The target is a Zn-ribbon domain-containing OB-fold protein from Bacillaceae.

Target sequence: MAEETKIDYGIFQEAKEFWEGVERSEFFIQRCQDCGQYIFYPRAHCPHDMGSLNYERVSGNGRILTYSIVIRTGDPQFTNLTPFVAAVVKLEEGPTLYTRIDVEDPYSITFNQEVEVVFKEQEGRKIPLFKPVNHVS

Starting minibinder sequence: HRRYRLVIRDKNGGEIESIADVEHLAPHFVPPGAGIVMEFETLDDGERIELELRSPNRPVTEADAREVRDRMQELADEYGLDVELEVVEDQ

Computed backbone of the complex, before any changes:
Amino acid sequence: MAEETKIDYGIFQEAKEFWEGVERSEFFIQRCQDCGQYIFYPRAHCPHDMGSLNYERVSGNGRILTYSIVIRTGDPQFTNLTPFVAAVVKLEEGPTLYTRIDVEDPYSITFNQEVEVVFKEQEGRKIPLFKPVNHVS
Amino acid sequence: HRRYRLVIRDKNGGEIESIADVEHLAPHFVPPGAGIVMEFETLDDGERIELELRSPNRPVTEADAREVRDRMQELADEYGLDVELEVVEDQ
């Protein structure tokens, strides 16, 4: 293991297990040990009761609550990605999150469409995106 | 025949420095279940963002547009941005 990959995660310590999971193509989110609620955005303590939070592996299944289509971006990082779908996804476990939907035709997206997490390389690192669930019948 | 557009500009003029945040967070400002989609264009070398509101299921109403505008303005204030509602009349 190269020493230059050992970054001080002091400001990202609560997100460490999430990103380690992403590198394994596994989706981990926090769950409060007192109230049982799931929390997506990493925190030191449960926002509802200050309880302890532990990471759990979860399905990565959810549905699209809302979305928008970015046709022309002002962000140079995304110029080659337009048109793209930005969405709020509700996970089966309850939390919502902001993500992009990995789809060839942004106009094929529907509200409440079932999606699942995928892990894709972008800019030299693996990141989570969501894609429509394809049902084989 | 009316269409509704939201126009975002920096309160002081010039380039919008927070474009990435606006583009990626925009779906958050549509009420769940409203059936409204926003189509984004960043224009004028980053000085203006236009969002066309549409719905695949029903006509977008002025009330829909005002709700989205009001929700967006709450965050936009933190970034020094104005969100204006435009009514576009088709002939």
């Amino acid at each position: 293991m190269a020493e230059e990959t050992k970054i001080d995660y002091g400001i990202f310590q609560e997100a460490k297990e999430f990103w380690e999971g992403v590198e394994r193509s596994e989706f981990f989110i926090q769950r409060c040990q007192d109230c049982g609620q799931y929390i997506f955005y990493p925190r030191a303590h449960c926002p509802h009761d200050m309880g302890s939070l532990n990471y759990e592996r979860v399905s990565g299944n959810g549905r699209i609550l809302t979305y928008s289509i970015v046709i022309r971006t002002g962000d140079p990082q995304f110029t080659n990605l337009t048109p793209f779908v930005a969405a709020v996804v509700k996970l089966e476990e309850g939390p919502t999150l902001y993500t992009r939907i990995d789809v060839e035709d942004p106009y094929s997206i529907t509200f409440n469409q079932e999606v699942e997490v995928v892990f894709k390389e972008q800019e030299g690192r693996k990141i989570p995106l969501f894609k429509p669930v394809n049902h084989v019948s | 025949h009316r269409r509704y557009r939201l126009v975002i500009r920096d309160k002081n003029g010039g380039e919008i420095e927070s474009i990435a945040d606006v583009e990626h967070l925009a779906p958050h400002f549509v009420p769940p279940g409203a059936g409204i989609v926003m189509e984004f264009e960043t224009l004028d070398d980053g000085e203006r963002i236009e969002l066309e509101l549409r719905s695949p299921n029903r006509p977008v109403t002025e009330a829909d547009a005002r709700e989205v505008r009001d929700r967006m303005q709450e965050l936009a204030d933190e970034y020094g941005l104005d969100v204006e509602l435009e009514v576009v009349e088709d002939q």

All structures and effects on binding described here were computed, not measured.

The first trial made the replacement M38->F in the binder's second strand, where methionine formed a backbone hydrogen bond with the target's I69. Predicted affinity was severely compromised, and the variant had no reliable placement on the target. Phenylalanine can make the same backbone bond, so the contacts do not explain this, though the rigid ring may have fitted poorly.

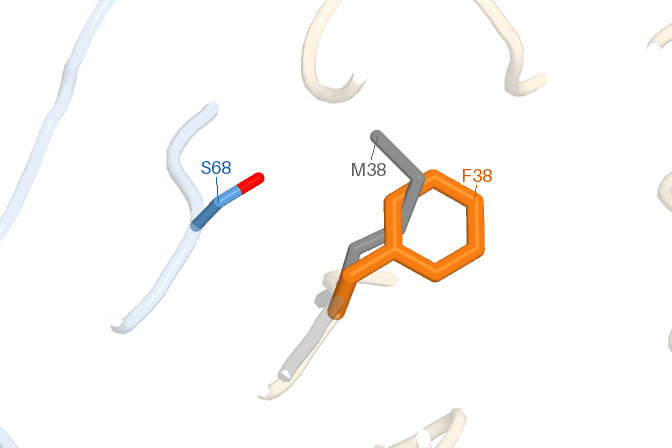
M38->F near the target's S68, with the old side chain gray, the new one orange and target residues blue. Only one of the repeated predictions is pictured each time, with dashes for its possible hydrogen bonds; some don't hold up in repeat predictions, and the text doesn't count them.

P27->A changed a proline in the first helix that rested against the target's T66, Y67, A86 and A87 and hydrogen-bonded to T66 through its backbone. The binder carrying it was predicted to fall far short of the starting design, and its position became uncertain. In this setting, the proline ring may have helped seat the helix.

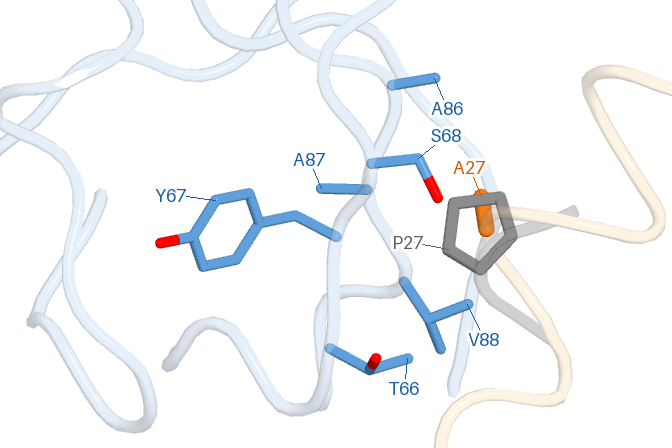
P27->A beside the target's T66, Y67, S68, A86, A87 and V88.

L43->P altered the loop after the second strand, where leucine lay against the target's R72. The variant was predicted to perform better than the starting design and became the best design so far. Proline only grazed R72 and G74. The binder's A20 gained contact with F78, while its E39 lost a hydrogen bond to Y107 and its E41 lost contact with R72. The benefit may have come from a stiffer loop rather than added contact.

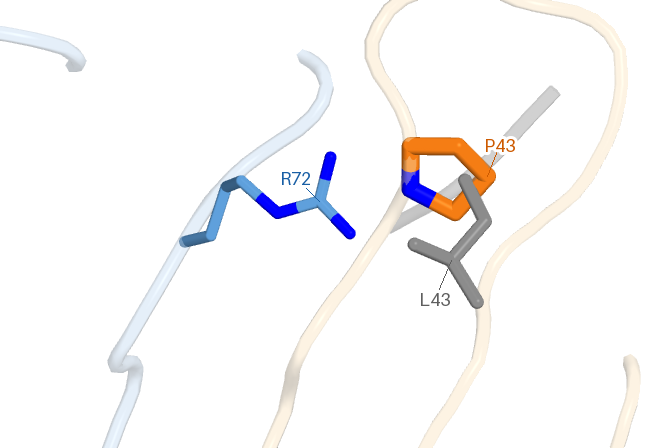
L43->P next to the target's R72.

T42->V changed the neighboring loop residue, which shared a backbone hydrogen bond with the target's R72 and nestled against T73 and G74. With this replacement, predicted binding declined sharply, and no dependable pose emerged. Valine is about the size of threonine but lacks its hydroxyl, suggesting that the polar group mattered.

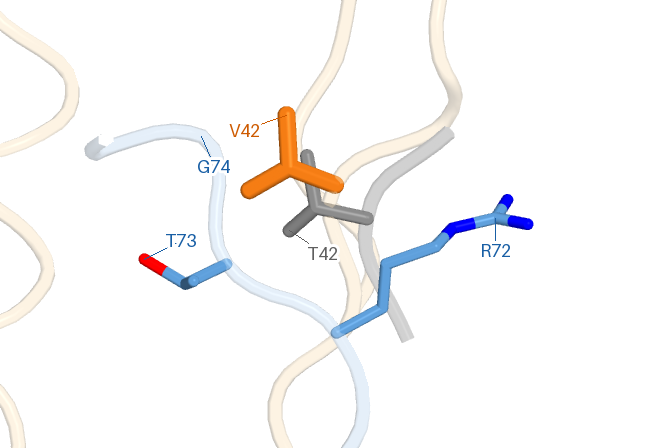
T42->V with the target's R72, T73 and G74.

T42->Y put an aromatic residue at the same site against the target's R72 to G74. Computed affinity was again badly compromised, with no trustworthy bound arrangement. Tyrosine carries its hydroxyl far from the backbone, and its ring was probably too large for this close approach.

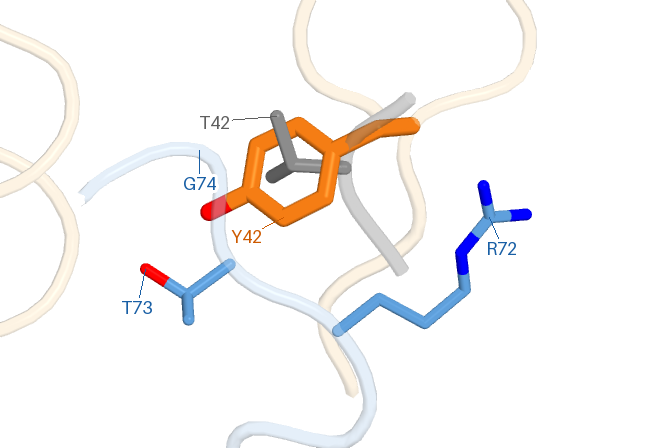
T42->Y with the target's R72, T73 and G74.

The next trial combined E39->K + F40->Y + P43->A. In the second strand, E39 had touched the target's I71 and Y107, while F40 covered S68 and V70 and made backbone hydrogen bonds with I69, I71 and R72. The loop residue P43 had grazed R72 and G74. This binder was predicted to greatly underperform the best design so far and could not be placed reliably. The charge reversal, the added hydroxyl or the loss of proline could each have contributed.

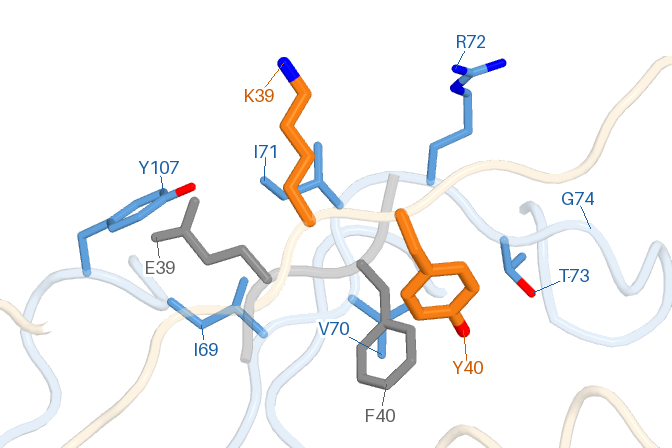
F40->Y and E39->K, laid onto the earlier design's pose, along the target's I69 to G74 and Y107.

P43->R replaced the loop proline that lightly touched the target's R72 and G74. The variant was predicted to perform worse than the best design so far. Arginine brought a positive charge close to R72, making repulsion a likely cause. The contact changes that had accompanied proline at the binder's A20, E39 and E41 were also reversed.

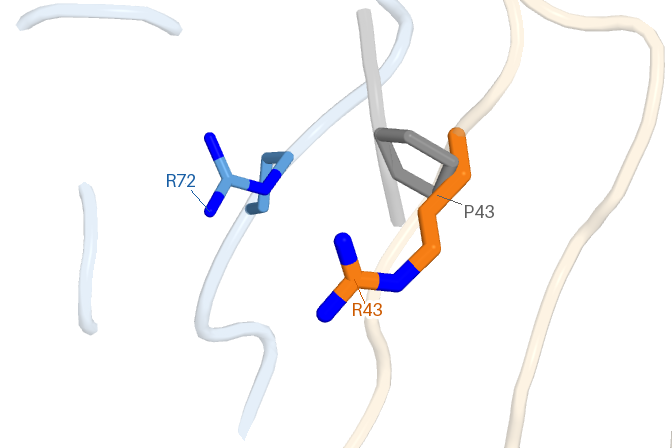
P43->R next to the target's R72.

F40->G removed the strand side chain that covered the target's S68 and V70. Modelled binding fell steeply. The backbone hydrogen bonds survived, and the binder's D44 gained a salt bridge with R72, but the side-chain packing was gone. Strand pairing alone was apparently insufficient, and glycine's flexibility may also have loosened the strand.

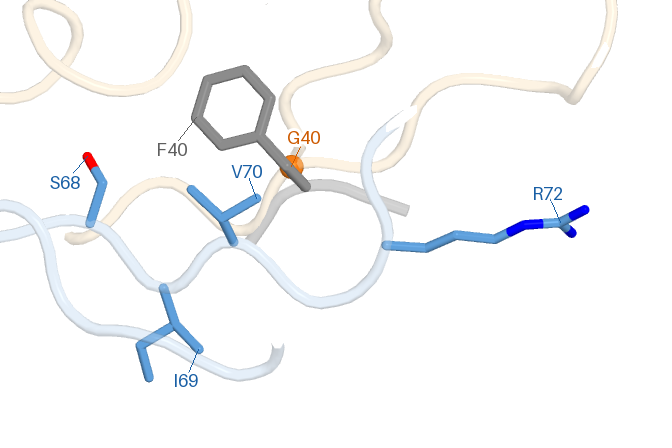
F40->G opposite the target's S68, I69, V70 and R72.

A26->L + H28->F + T42->S changed both helix and loop. A26 had brushed the target's S68, H28 had leaned on T5 and Y98, and T42 had held R72 to G74. Predicted affinity was heavily compromised, and the binding pose was unresolved. Extra bulk on the helix or the loss of threonine's methyl group might have been responsible, but the trial could not separate them.

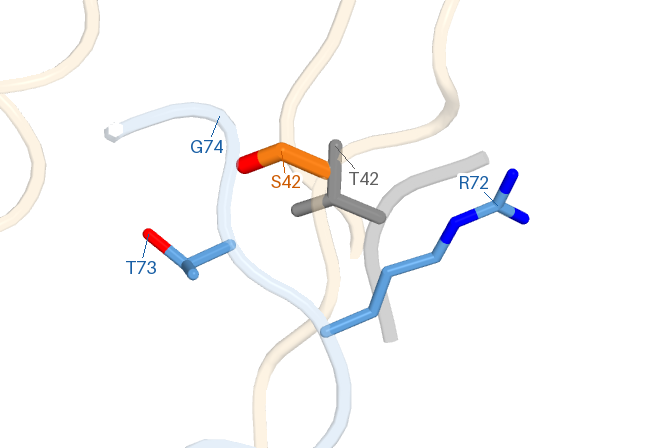
T42->S with the target's R72, T73 and G74.

F40->P changed the strand residue whose backbone paired with the target's I69, I71 and R72. The resulting binder was predicted to trail the best design so far by a wide margin, without a credible pose. Proline has no backbone NH to donate and distorts strands, so it probably broke the pairing.

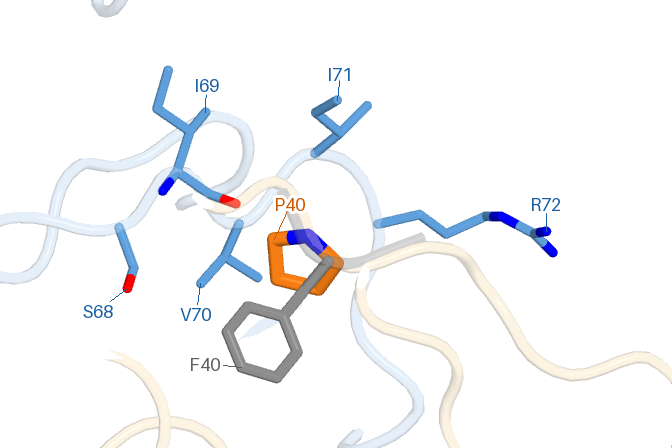
F40->P, laid onto the earlier design's pose, opposite the target's S68 to R72.

In H24->F + F29->Y + F40->W, the helix residue H24 had touched the target's F78 and F84 and hydrogen-bonded to R100. The loop residue F29 had no lasting target contact, and F40 had covered S68 and V70. The variant was predicted to perform far worse than the best design so far. Tryptophan kept the backbone bonds and V70 contact, and Y29 stayed clear of the target, but F24 traded histidine's partners for Y98. The binder's A20 also lost D75 and F78. The larger rings may have displaced the helix, though no single replacement could be blamed.

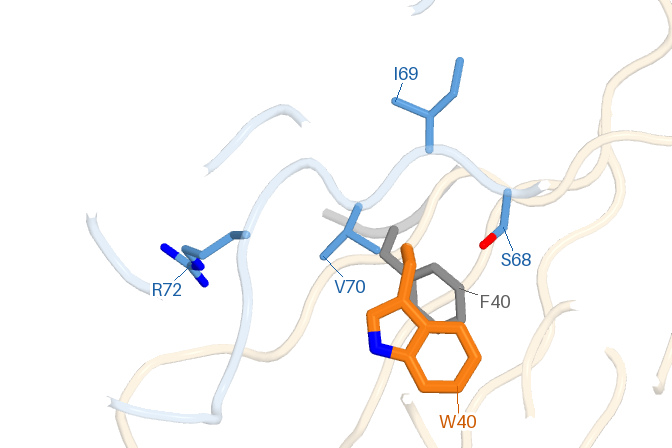
F40->W opposite the target's S68, I69, V70 and R72.

F40->V put a smaller hydrophobic residue at the strand position over the target's S68 and V70. Predicted binding improved, and the replacement joined L43->P in the best design so far. Valine gave up S68 but kept V70 and the backbone bonds. The binder's P27 shifted from S68 to V88, its E41 regained R72, and its D44 formed a salt bridge with R72. Valine's branched side chain favors strands, and it probably supported the pairing while supplying the packing that glycine lacked.

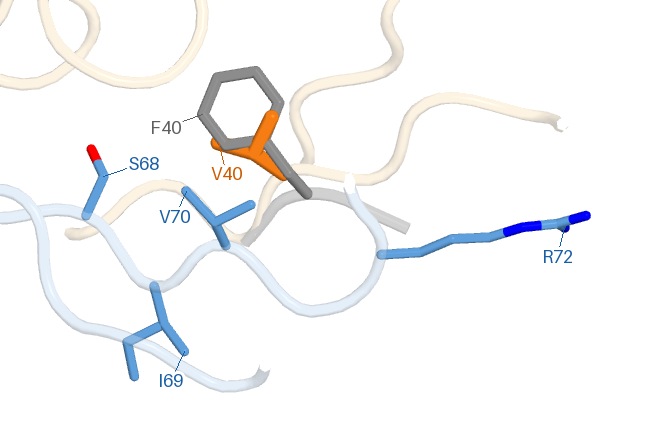
F40->V opposite the target's S68, I69, V70 and R72.

I36->L changed the loop before the second strand, where isoleucine skimmed the target's Y67 and F111. Computed affinity was essentially unaltered, and the replacement was not kept. Leucine made the same faint contacts, as might be expected of a similar side chain at the interface's edge.

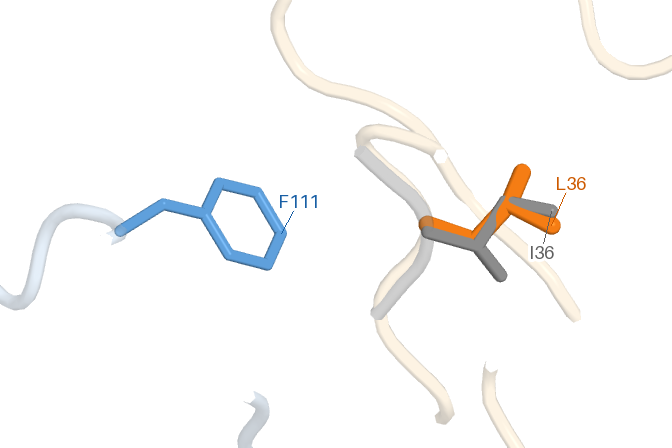
I36->L near the target's F111.

A20->R lengthened a helix residue that sat against the target's D75. This binder was predicted to roughly match the best design so far, so alanine stayed. Arginine formed a salt bridge with D75, hydrogen-bonded to Q77 and reached F78. The cost of taking a long, charged side chain out of water and fixing it in place may have offset those gains.

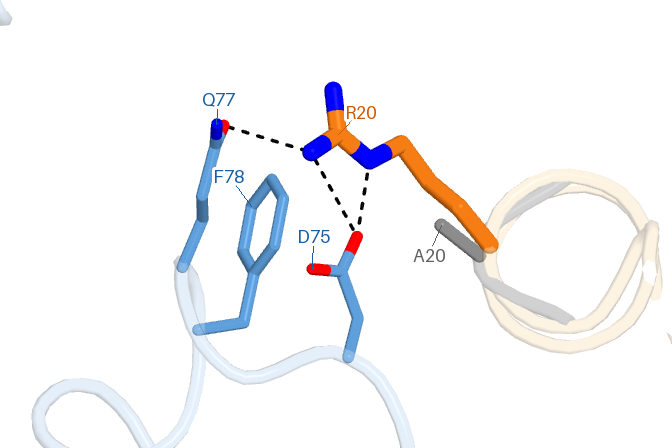
A20->R with the target's D75, Q77 and F78.

E23->D shortened a helix residue that touched the target's V70 and T73 and hydrogen-bonded to T73 and the backbone of G74. The variant was predicted to perform worse than the best design so far. Aspartate kept the hydrogen bonds but no longer reached V70, and the binder's E41 gained a salt bridge with R72. Glutamate's longer reach and greater liking for helices probably suited the site better.

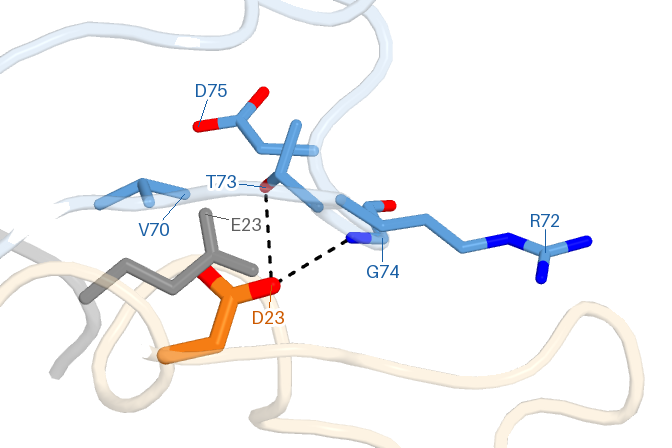
E23->D with the target's V70 and R72 to D75.

A26->E placed a charge at the helix position that brushed the target's S68. Modelled binding declined. Glutamate still made only faint contact with S68, while the binder's E23, H24 and L25 lost V70, F84 and Y98, respectively, and other helix residues picked up Y98 and V88. The helix may have shifted to accommodate a larger, charged group that found no partner.

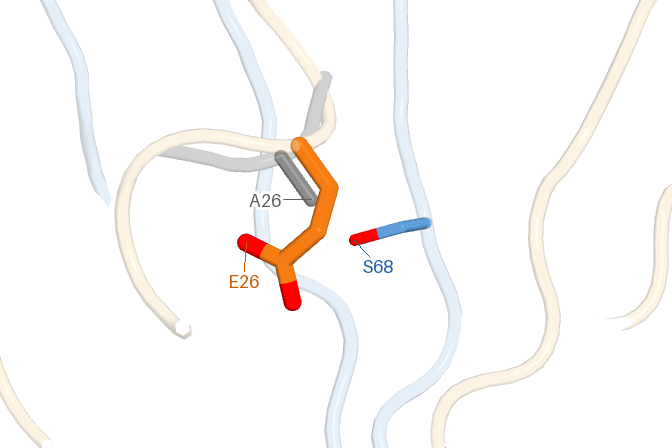
A26->E near the target's S68.

E23->P + V37->I + D44->Y involved helix, strand and loop. E23 had hydrogen-bonded to the target's T73 and G74, V37 had rested on Y67 and F111, and D44 had formed a salt bridge with R72. Predicted affinity was strongly compromised. Isoleucine preserved valine's contacts, but proline touched only V70 and tyrosine merely grazed R72. The lost polar bonds and a new proline in the helix were plausible causes, although their effects were not isolated.

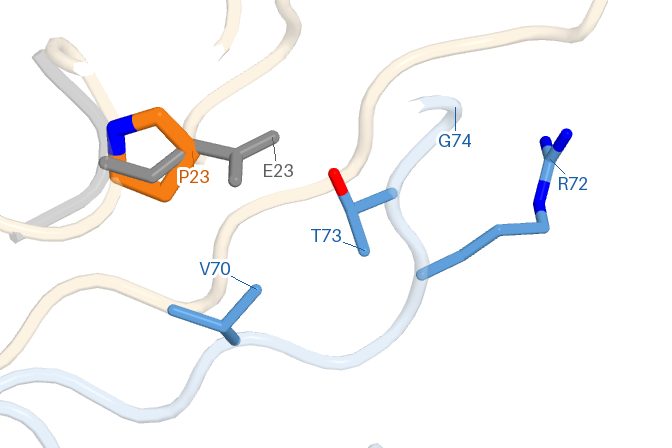
E23->P with the target's V70, R72, T73 and G74.

P27->A + E39->D + R54->W changed a helix proline lying against the target's T66, Y67 and A86 to V88, a strand glutamate touching I71, and a third-strand arginine without stable target contact. This binder was predicted to outperform the best design so far, and all three replacements were kept. A27 made a backbone hydrogen bond to S68, while the binder's H28 took over A86 and A87 and its E23 lost V70. D39 kept I71 and hydrogen-bonded to Y107, against which W54 also packed. P27->A alone had scored poorly in the starting design, so its effect may depend on its surroundings. The new contacts at Y107 might have helped, but no replacement could be credited individually.

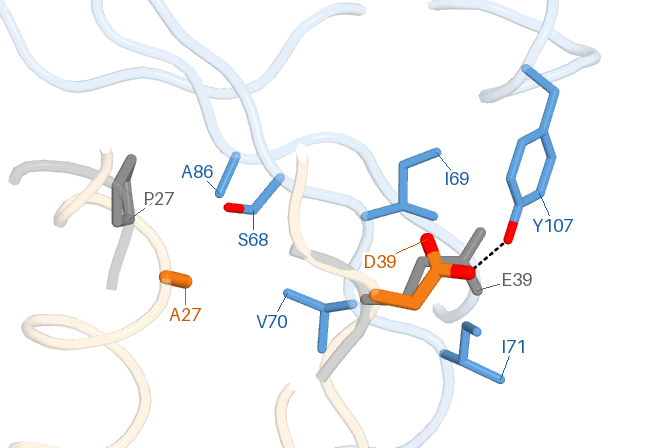
P27->A and E39->D, with the old binder laid onto the new pose, near the target's S68 to I71, A86 and Y107.

That design was the best overall, carrying P27->A + E39->D + F40->V + L43->P + R54->W. Its interface was modelled with confidence, and it was predicted to bind far better than the starting design.

Final sequence: HRRYRLVIRDKNGGEIESIADVEHLAAHFVPPGAGIVMDVETPDDGERIELELWSPNRPVTEADAREVRDRMQELADEYGLDVELEVVEDQ

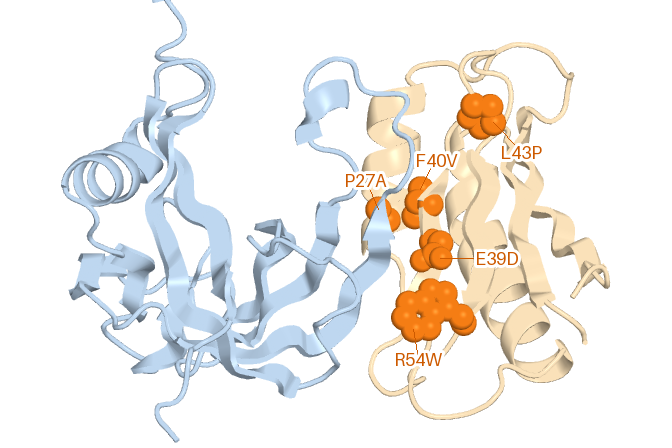
The final complex, with the target pale blue, the binder pale orange and side chains that differ from the start as orange spheres.

The predictions favored a binder strand paired with the target's I69 to R72 through the backbones of positions 38, 40 and 42. They preferred methionine to phenylalanine at 38, a compact hydrophobic valine at 40 against V70, threonine at 42 against T73 and G74, and proline at 43. On the helix, they favored glutamate at 23, bonded to T73 and G74, and a small alanine at 26. The best design also set H28 against the target's A86, A87 and Y98, V37 against Y67 and F111, D39 and W54 against Y107, and D44 against R72, though none of these was tested alone. The predictions argued against glycine or proline at 40, valine or tyrosine at 42, a positive charge at 43 and an acid at 26, and they showed no gain from a salt bridge between position 20 and the target's D75.